# Shaping a minibinder against a DUF4352 protein

A lone phenylalanine stands out in this site on the DUF4352 domain-containing protein from Actinoallomurus, among strands bearing arginines and valines and a loop with an aspartate.

Target sequence: MRTLALTTVLLVAGCAGSPPAGSAPRPAASPSPAATGLPVPVAAGTVHNDRTSFLVRIRSARIAKHYFVDGRMAQDAPPGSELVIVQLVVTNTGRAPSHLEATDPQPLVLIDTKGGTHGIVRQWATGHDFAPGSAVVEPYVFYSTSGKKPASVTVTLTGADGSRSVANLALPR

Starting binder, 79 residues: MSPEEKFKQLSLEEIVEILIKYGADDPKKFRRVVDAYIKAEKEYEEGRISNEEYYEKAEEFQELMDKYYEQYKKEIEKQ

The predicted pose of the binder on its target:
């Protein structure tokens, strides 16, 4: 068993341009997404669920044709596409154990330099709560069309009251 | 048979030797990175290194595997 509570989830691509575009202060209304209204990407952002807050950042992002798990090929890019492999670092900065839920709604969306949105293809998110002060690395895989470079990743969490927190994360240099 | 189907039947060590034969430009480094990954996987399963340390080694492994698998595919297409 190679995973520290890794969960492999194959998700259909979602539209990241629909979530609130703001990384504004928590009570502030998000800018309209209608005019490429994504917030300026940041190196690290805060999102929260009903249990706790998380600081999120991208440790690495790379373009690849293949991704291997346990020495075996786990994901290939279809023709005309490439994989974008992102390692998200998720730090529990709140008061309660929790984890970043990786399914419905889809928490991460890749944004390309042309404004296109790409949903998660594969992920290895933790399925178990981790304590305040702890951090985990979670790999995420997206498709992108060859020639369209990744620009940022949005992370969105929705609370039970329907409130949303969004971070637009810059890819590391 | 496709390279993907072939590799499903092989151990990682066998795959690494094939990739070295057909594509790797720095076999010594590749072997060191593979060895470090295998060690990191064991240490992670045993709780001796962090999730972050494990993924650092896994990324180095992934980068070389991706590179050399693509080179291998190109080489067998020439044959």
């Amino acid at each position: 068993m190679r995973t520290l509570a890794l969960t492999t989830v194959l998700l259909v691509a979602g539209c990241a341009g629909s979530p609130p575009a703001g990384s504004a202060p928590r009570p502030a209304a998000s800018p309209s997404p209608a005019a490429t209204g994504l917030p300026v990407p940041v190196a690290a952002g805060t999102v929260h669920n009903d249990r706790t807050s998380f600081l999120v950042r991208i440790r690495s992002a790379r373009i690849a044709k293949h991704y291997f798990v346990d020495g075996r090929m786990a994901q290939d890019a279809p023709p005309g596409s490439e994989l974008v492999i992102v390692q998200l670092v998720v730090t529990n900065t709140g008061r309660a154990p929790s984890h970043l839920e990786a399914t419905d709604p889809q928490p991460l969306v890749l944004i390309d330099t042309k404004g296109g949105t790409h949903g998660i293809v594969r992920q290895w998110a933790t399925g178990h709560d981790f304590a305040p002060g702890s951090a985990v690395v979670e790999p995420y895989v997206f498709y992108s069309t060859s020639g369209k470079k990744p620009a940022s990743v949005t992370v969105t969490l929705t609370g039970a009251d329907g409130s949303r927190s969004v971070a637009n994360l810059a890819l590391p240099r | 048979m496709s390279p993907e189907e072939k590799f499903k039947q092989l151990s990682l060590e066998e795959i690494v030797e094939i990739l070295i034969k057909y594509g790797a430009d720095d076999p010594k480094k590749f072997r060191r990175v593979v060895d470090a990954y295998i060690k990191a996987e064991k240490e992670y399963e045993e709780g001796r290194i962090s999730n972050e340390e494990y993924y650092e080694k896994a990324e180095e492994f992934q980068e070389l595997m991706d590179k050399y698998y693509e080179q291998y595919k190109k080489e067998i297409e020439k044959q």

That phenylalanine is target F68, and the binder's fourth helix lies against it. All mutations are in the binder, and target residues are marked as such. Every structure and outcome here is computed, not measured.

## Trial 1

Problem: What do Q62→Y and D66→I do in helix 4?

Solution: They bring a large predicted loss. Q62 and D66 originally hydrogen-bond to the target backbone at K65, H66 and F68. The variant cannot be placed reliably, so disruption of those bonds is only a likely explanation.

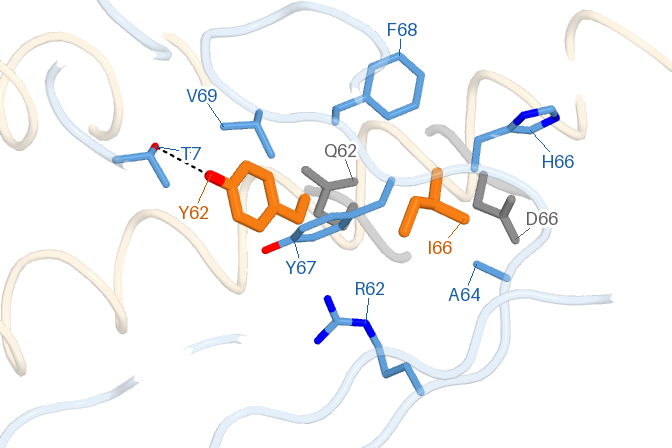
Q62→Y and D66→I near target A64, H66 and F68, with old side chains gray, new ones orange and target residues blue. Each close-up shows one of several predicted models, with close polar atoms joined by dashes; the text counts only contacts that most of the models share.

## Trial 2

Problem: How do E41→A in helix 3 and F61→P in helix 4 fare?

Solution: A loss is predicted. A41 removes a negative charge beside target D70 and meets target L4, but P61 gives up target G71, and binder E59 loses its bonds to target R62 and Q87. Proline may distort the main binding helix.

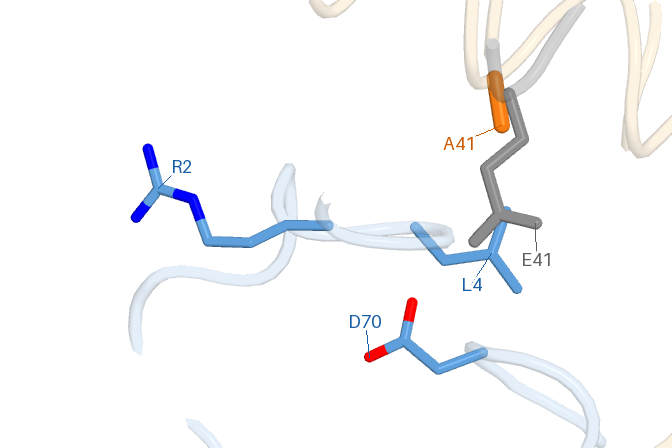
E41→A beside target R2, L4 and D70.

## Trial 3

Problem: What follows from Y44→L in helix 3 with E52→Y, F61→Y and E70→R in helix 4?

Solution: Predicted binding is about unchanged. Y52 and Y61 add hydrogen bonds to target R57 and G71, while R70 loses target H66 and binder E59 loses its salt bridge. L44 contributes little contact. These effects may cancel, and the starting design stays.

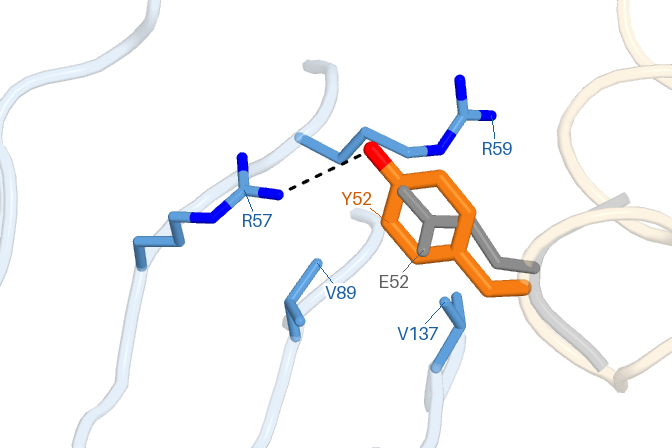
E52→Y among target R57, R59, V89 and V137.

## Trial 4

Problem: What happens with E41→K in helix 3 and N51→S in helix 4?

Solution: The pair yields a predicted gain. K41 turns a like-charge encounter with target D70 into a salt bridge. S51 keeps the hydrogen bond to the backbone of target V137 and still rests against target V136. The binder shifts, adding hydrogen bonds to target R72 and S60. Charge reversal is a plausible cause, though not isolated. Both mutations carry forward.

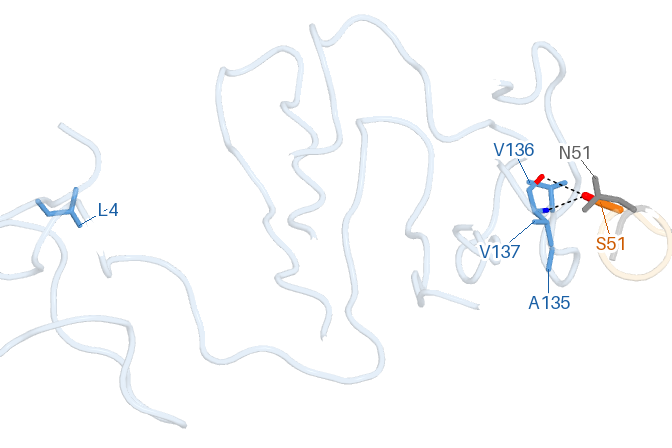
N51→S beside target A135, V136 and V137.

## Trial 5

Problem: How does the design respond to E4→K in helix 1, V34→S and I38→V in helix 3, and Y55→H in helix 4?

Solution: A gain is predicted. K4 stays against target M73 without the like charge near target D76. H55 covers target V137 and P139 as tyrosine did, and positions 34 and 38 make no lasting contact. In the shifted pose, binder I15 reaches target G71, Q62 bonds to the backbone of target H66, and E63 pairs with target R62. Better charge matching may contribute. All four mutations join the best design so far.

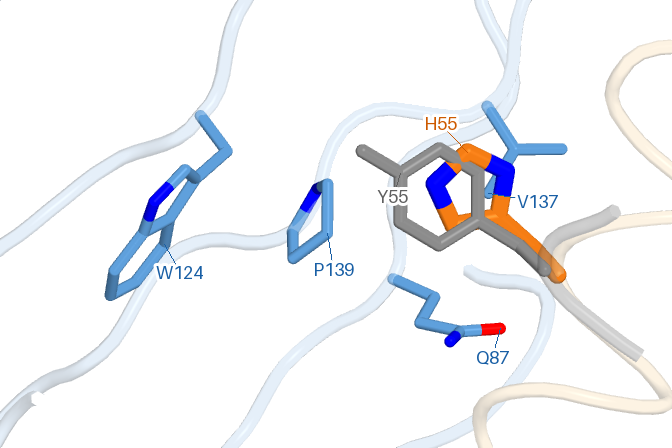
Y55→H near target Q87, W124, V137 and P139.

## Trial 6

Problem: What comes of H55→M and E59→D in helix 4?

Solution: The result is a predicted loss. M55 keeps target V137 but leaves target P139. D59 still pairs with target R59, yet loses glutamate's bonds to target R62 and S60, perhaps through shorter reach. Binder E63 also loses its salt bridge.

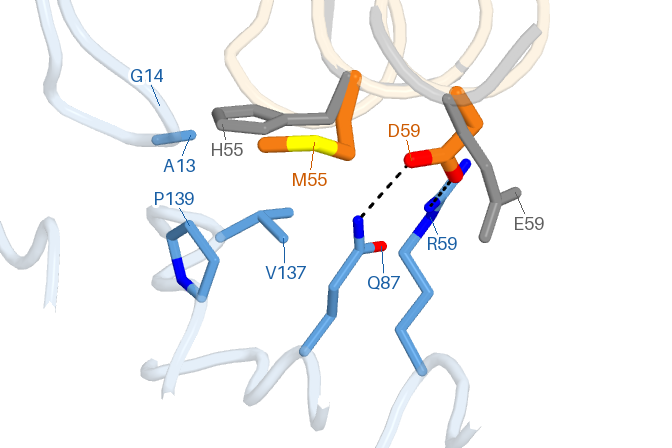
H55→M and E59→D near target R59, Q87 and V137, with the old binder laid onto the new pose.

## Trial 7

Problem: What about S51→F and Y69→Q, at opposite ends of helix 4?

Solution: The predicted loss is large. No dependable pose emerges, so the reasons are conjecture: phenylalanine may crowd the target strand at V137, where serine made a hydrogen bond, and glutamine lacks the ring that lay against target H66, F68 and M73.

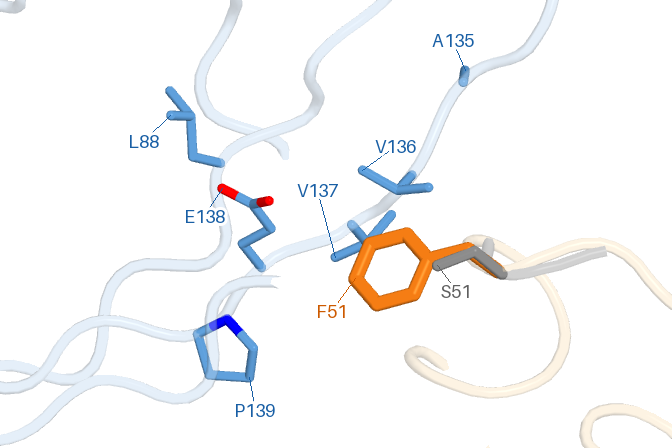
S51→F near target V136, V137 and P139, with the variant laid onto the earlier design's pose.

## Trial 8

Problem: Where do K41→E in helix 3 and S51→Q, H55→W and Q62→N in helix 4 lead?

Solution: They lead to a large predicted loss. E41 again sets a negative charge beside target D70, and the shorter N62 keeps the backbone bond to target F68 but not to target H66. Q51 preserves serine's contacts and W55 adds target W124, but the binder moves and loses salt bridges to target R57 and R59. Weaker polar pairing probably outweighs the added packing.

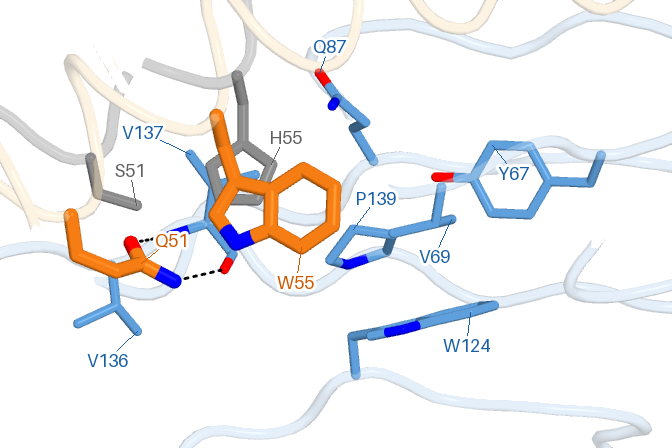
H55→W and S51→Q near target W124, V136, V137 and P139.

## Trial 9

Problem: What is the effect of L10→Y in a loop with E59→Q, Q62→V and E63→Y in helix 4?

Solution: A large loss is predicted. Y10 retains its backbone bond to target R72. However, neutral Q59 and Y63 forfeit the salt bridges those positions made, and valine's side chain cannot hydrogen-bond to the target backbone. Either change could be costly.

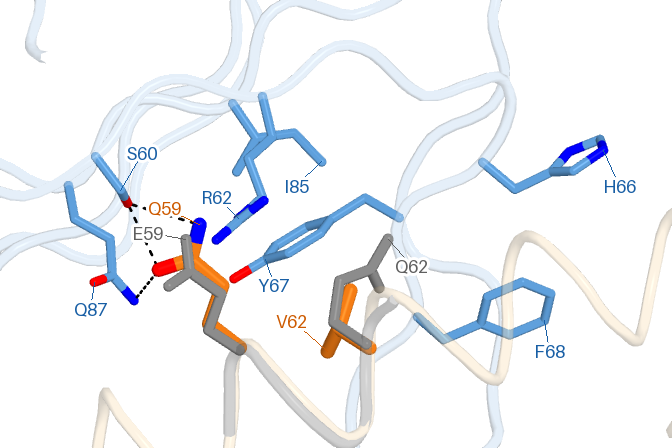
E59→Q and Q62→V among target S60, R62, Y67 and Q87.

## Trial 10

Problem: How do K8→E in helix 1 and Q62→Y in helix 4 turn out?

Solution: Together they give a large predicted loss. Position 8 only grazes target R72 either way. Y62 lies along target Y67, F68 and V69, trading glutamine's backbone bonds for one to target D70, while binder E59 loses its bonds to target R59 and S60. Taken with trial 1, this suggests tyrosine fits poorly here.

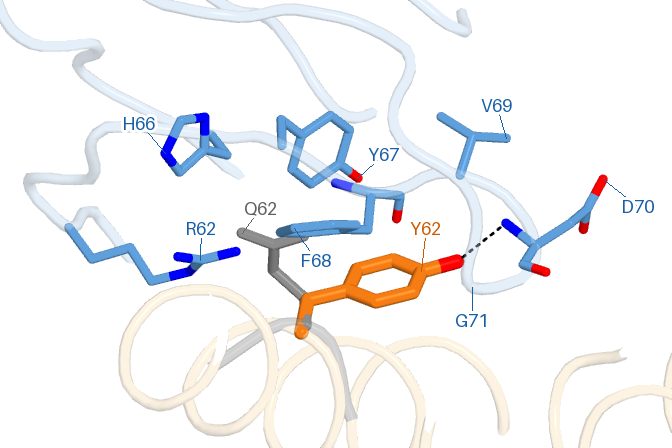
Q62→Y along target H66, Y67, F68, V69 and D70.

## Trial 11

Problem: What do F7→I in helix 1 and Y69→F in helix 4 change?

Solution: They produce a predicted loss. F69 retains target H66, F68 and M73, and position 7 stays marginal. The pose moves and binder I15 leaves target G71, but the contacts offer no clear explanation.

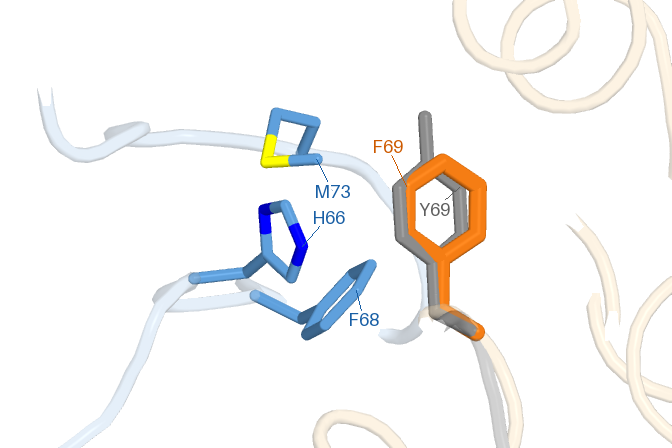
Y69→F against target H66, F68 and M73, with the old binder laid onto the new pose.

## Trial 12

Problem: What results from F7→L in helix 1, L12→A in helix 2, and M65→R and E70→R in helix 4?

Solution: This set shows a large predicted loss. Positions 7 and 12 lose their faint contacts. R65 adds a backbone bond to target G71, but R70 surrenders glutamate's hold on target K65 and H66, and salt bridges to target R59 disappear. Extra positive charge may suit this basic surface poorly, although trial 3 tolerates R70 in different company.

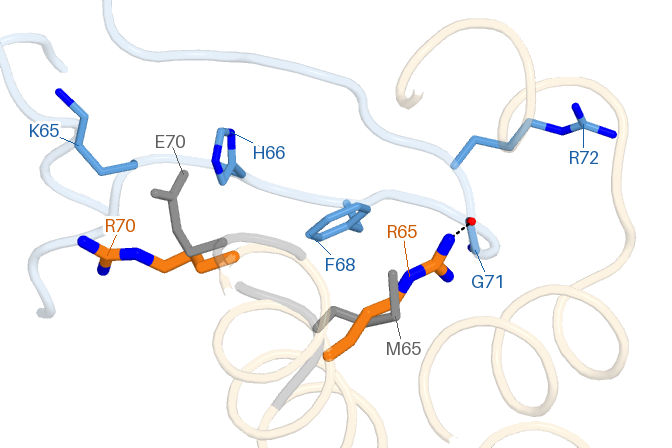
M65→R and E70→R near target K65, H66, F68 and G71.

## Trial 13

Problem: How do L12→H in helix 2 and E52→Q in helix 4 compare with the best design so far?

Solution: The comparison shows a predicted loss. H12 gives up only a fleeting contact. Q52 resembles glutamate in shape but lacks its charge, and the salt bridges from this position to target R57 and R59 vanish, which seems the likelier cause.

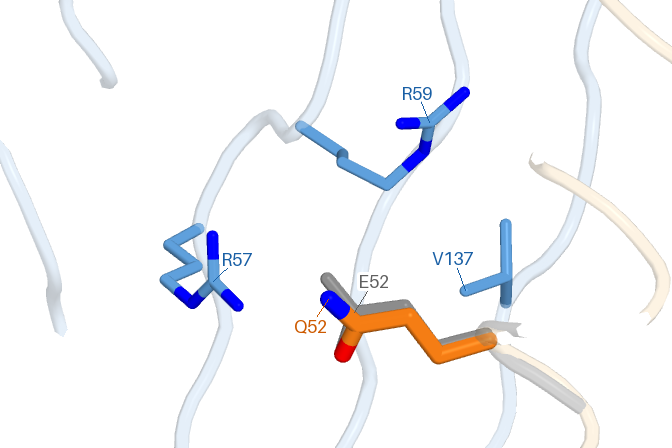
E52→Q beside target R57, R59 and V137.

## Trial 14

Problem: What happens when F7→W in helix 1 accompanies D66→G in helix 4?

Solution: A large predicted loss follows. The backbone of W7 bonds to target R72, but G66 has no side chain to meet target A64 or bond to the target backbone at K65 and H66. Glycine may also loosen the helix, as binder E59 and Q62 lose bonds too.

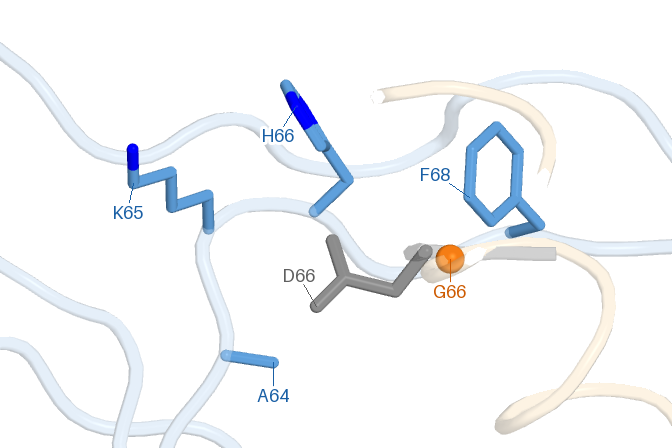
D66→G near target A64, K65, H66 and F68.

## Trial 15

Problem: What do F7→W in helix 1, Y37→P in helix 3, and E56→Y and E70→P in helix 4 bring?

Solution: Predicted binding takes a large loss. W7 reaches target F68 and position 56 remains peripheral. The prolines remove hydrogen bonds from position 37 to target D70 and from position 70 to target H66, and may disturb their helices.

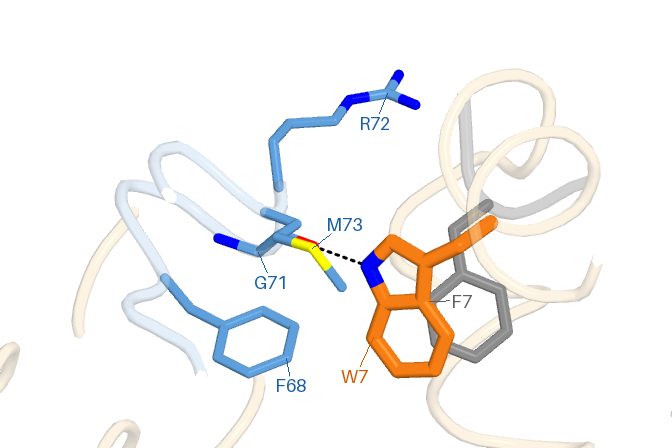
F7→W near target F68, G71, R72 and M73.

## Trial 16

Problem: How does L12→F in helix 2 fare with E59→D in helix 4?

Solution: The combination is a predicted loss. F12 settles against target D70 and G71, while binder I15 loses that glycine. D59 keeps both arginine partners this time but, as in trial 6, misses target S60, suggesting that length matters alongside charge.

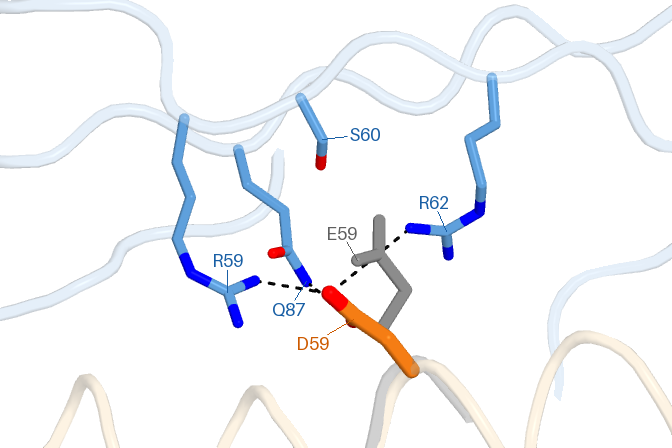
E59→D among target R59, S60, R62 and Q87.

## The resulting design

The overall best comes from trial 5. It carries E4→K, V34→S, I38→V, E41→K, N51→S and Y55→H, with a large predicted gain over the start and a confidently modelled interface.

Final sequence: MSPKEKFKQLSLEEIVEILIKYGADDPKKFRRVSDAYVKAKKEYEEGRISSEEYHEKAEEFQELMDKYYEQYKKEIEKQ

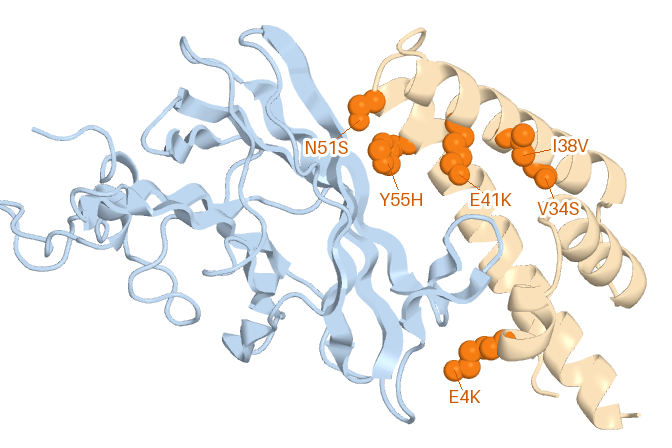
The whole final complex, with the target pale blue, the binder pale orange and side chains that differ from the start as orange spheres.

## What this target wants

The predictions favor an interface carried by helix 4, with matched charges. Glutamates at binder positions 52, 59 and 63 face target R57, R59 and R62, while lysines at binder positions 41 and 4 replace acids that sat near target D70 and D76.

They also favor polar side chains that reach the target backbone, namely binder S51, Q62 and D66, supported by hydrogen bonds from Y37 and E70. For packing, binder M65 and Y69 meet target F68, H55 covers target V137 and P139, and I15 rests on target G71.

Predicted losses accompany proline or glycine in the contacting helices, neutralizing the arginine-facing glutamates, shortening E59, and replacing Q62, D66 or Y69. Because mutations always come in groups, each of these preferences is an inference.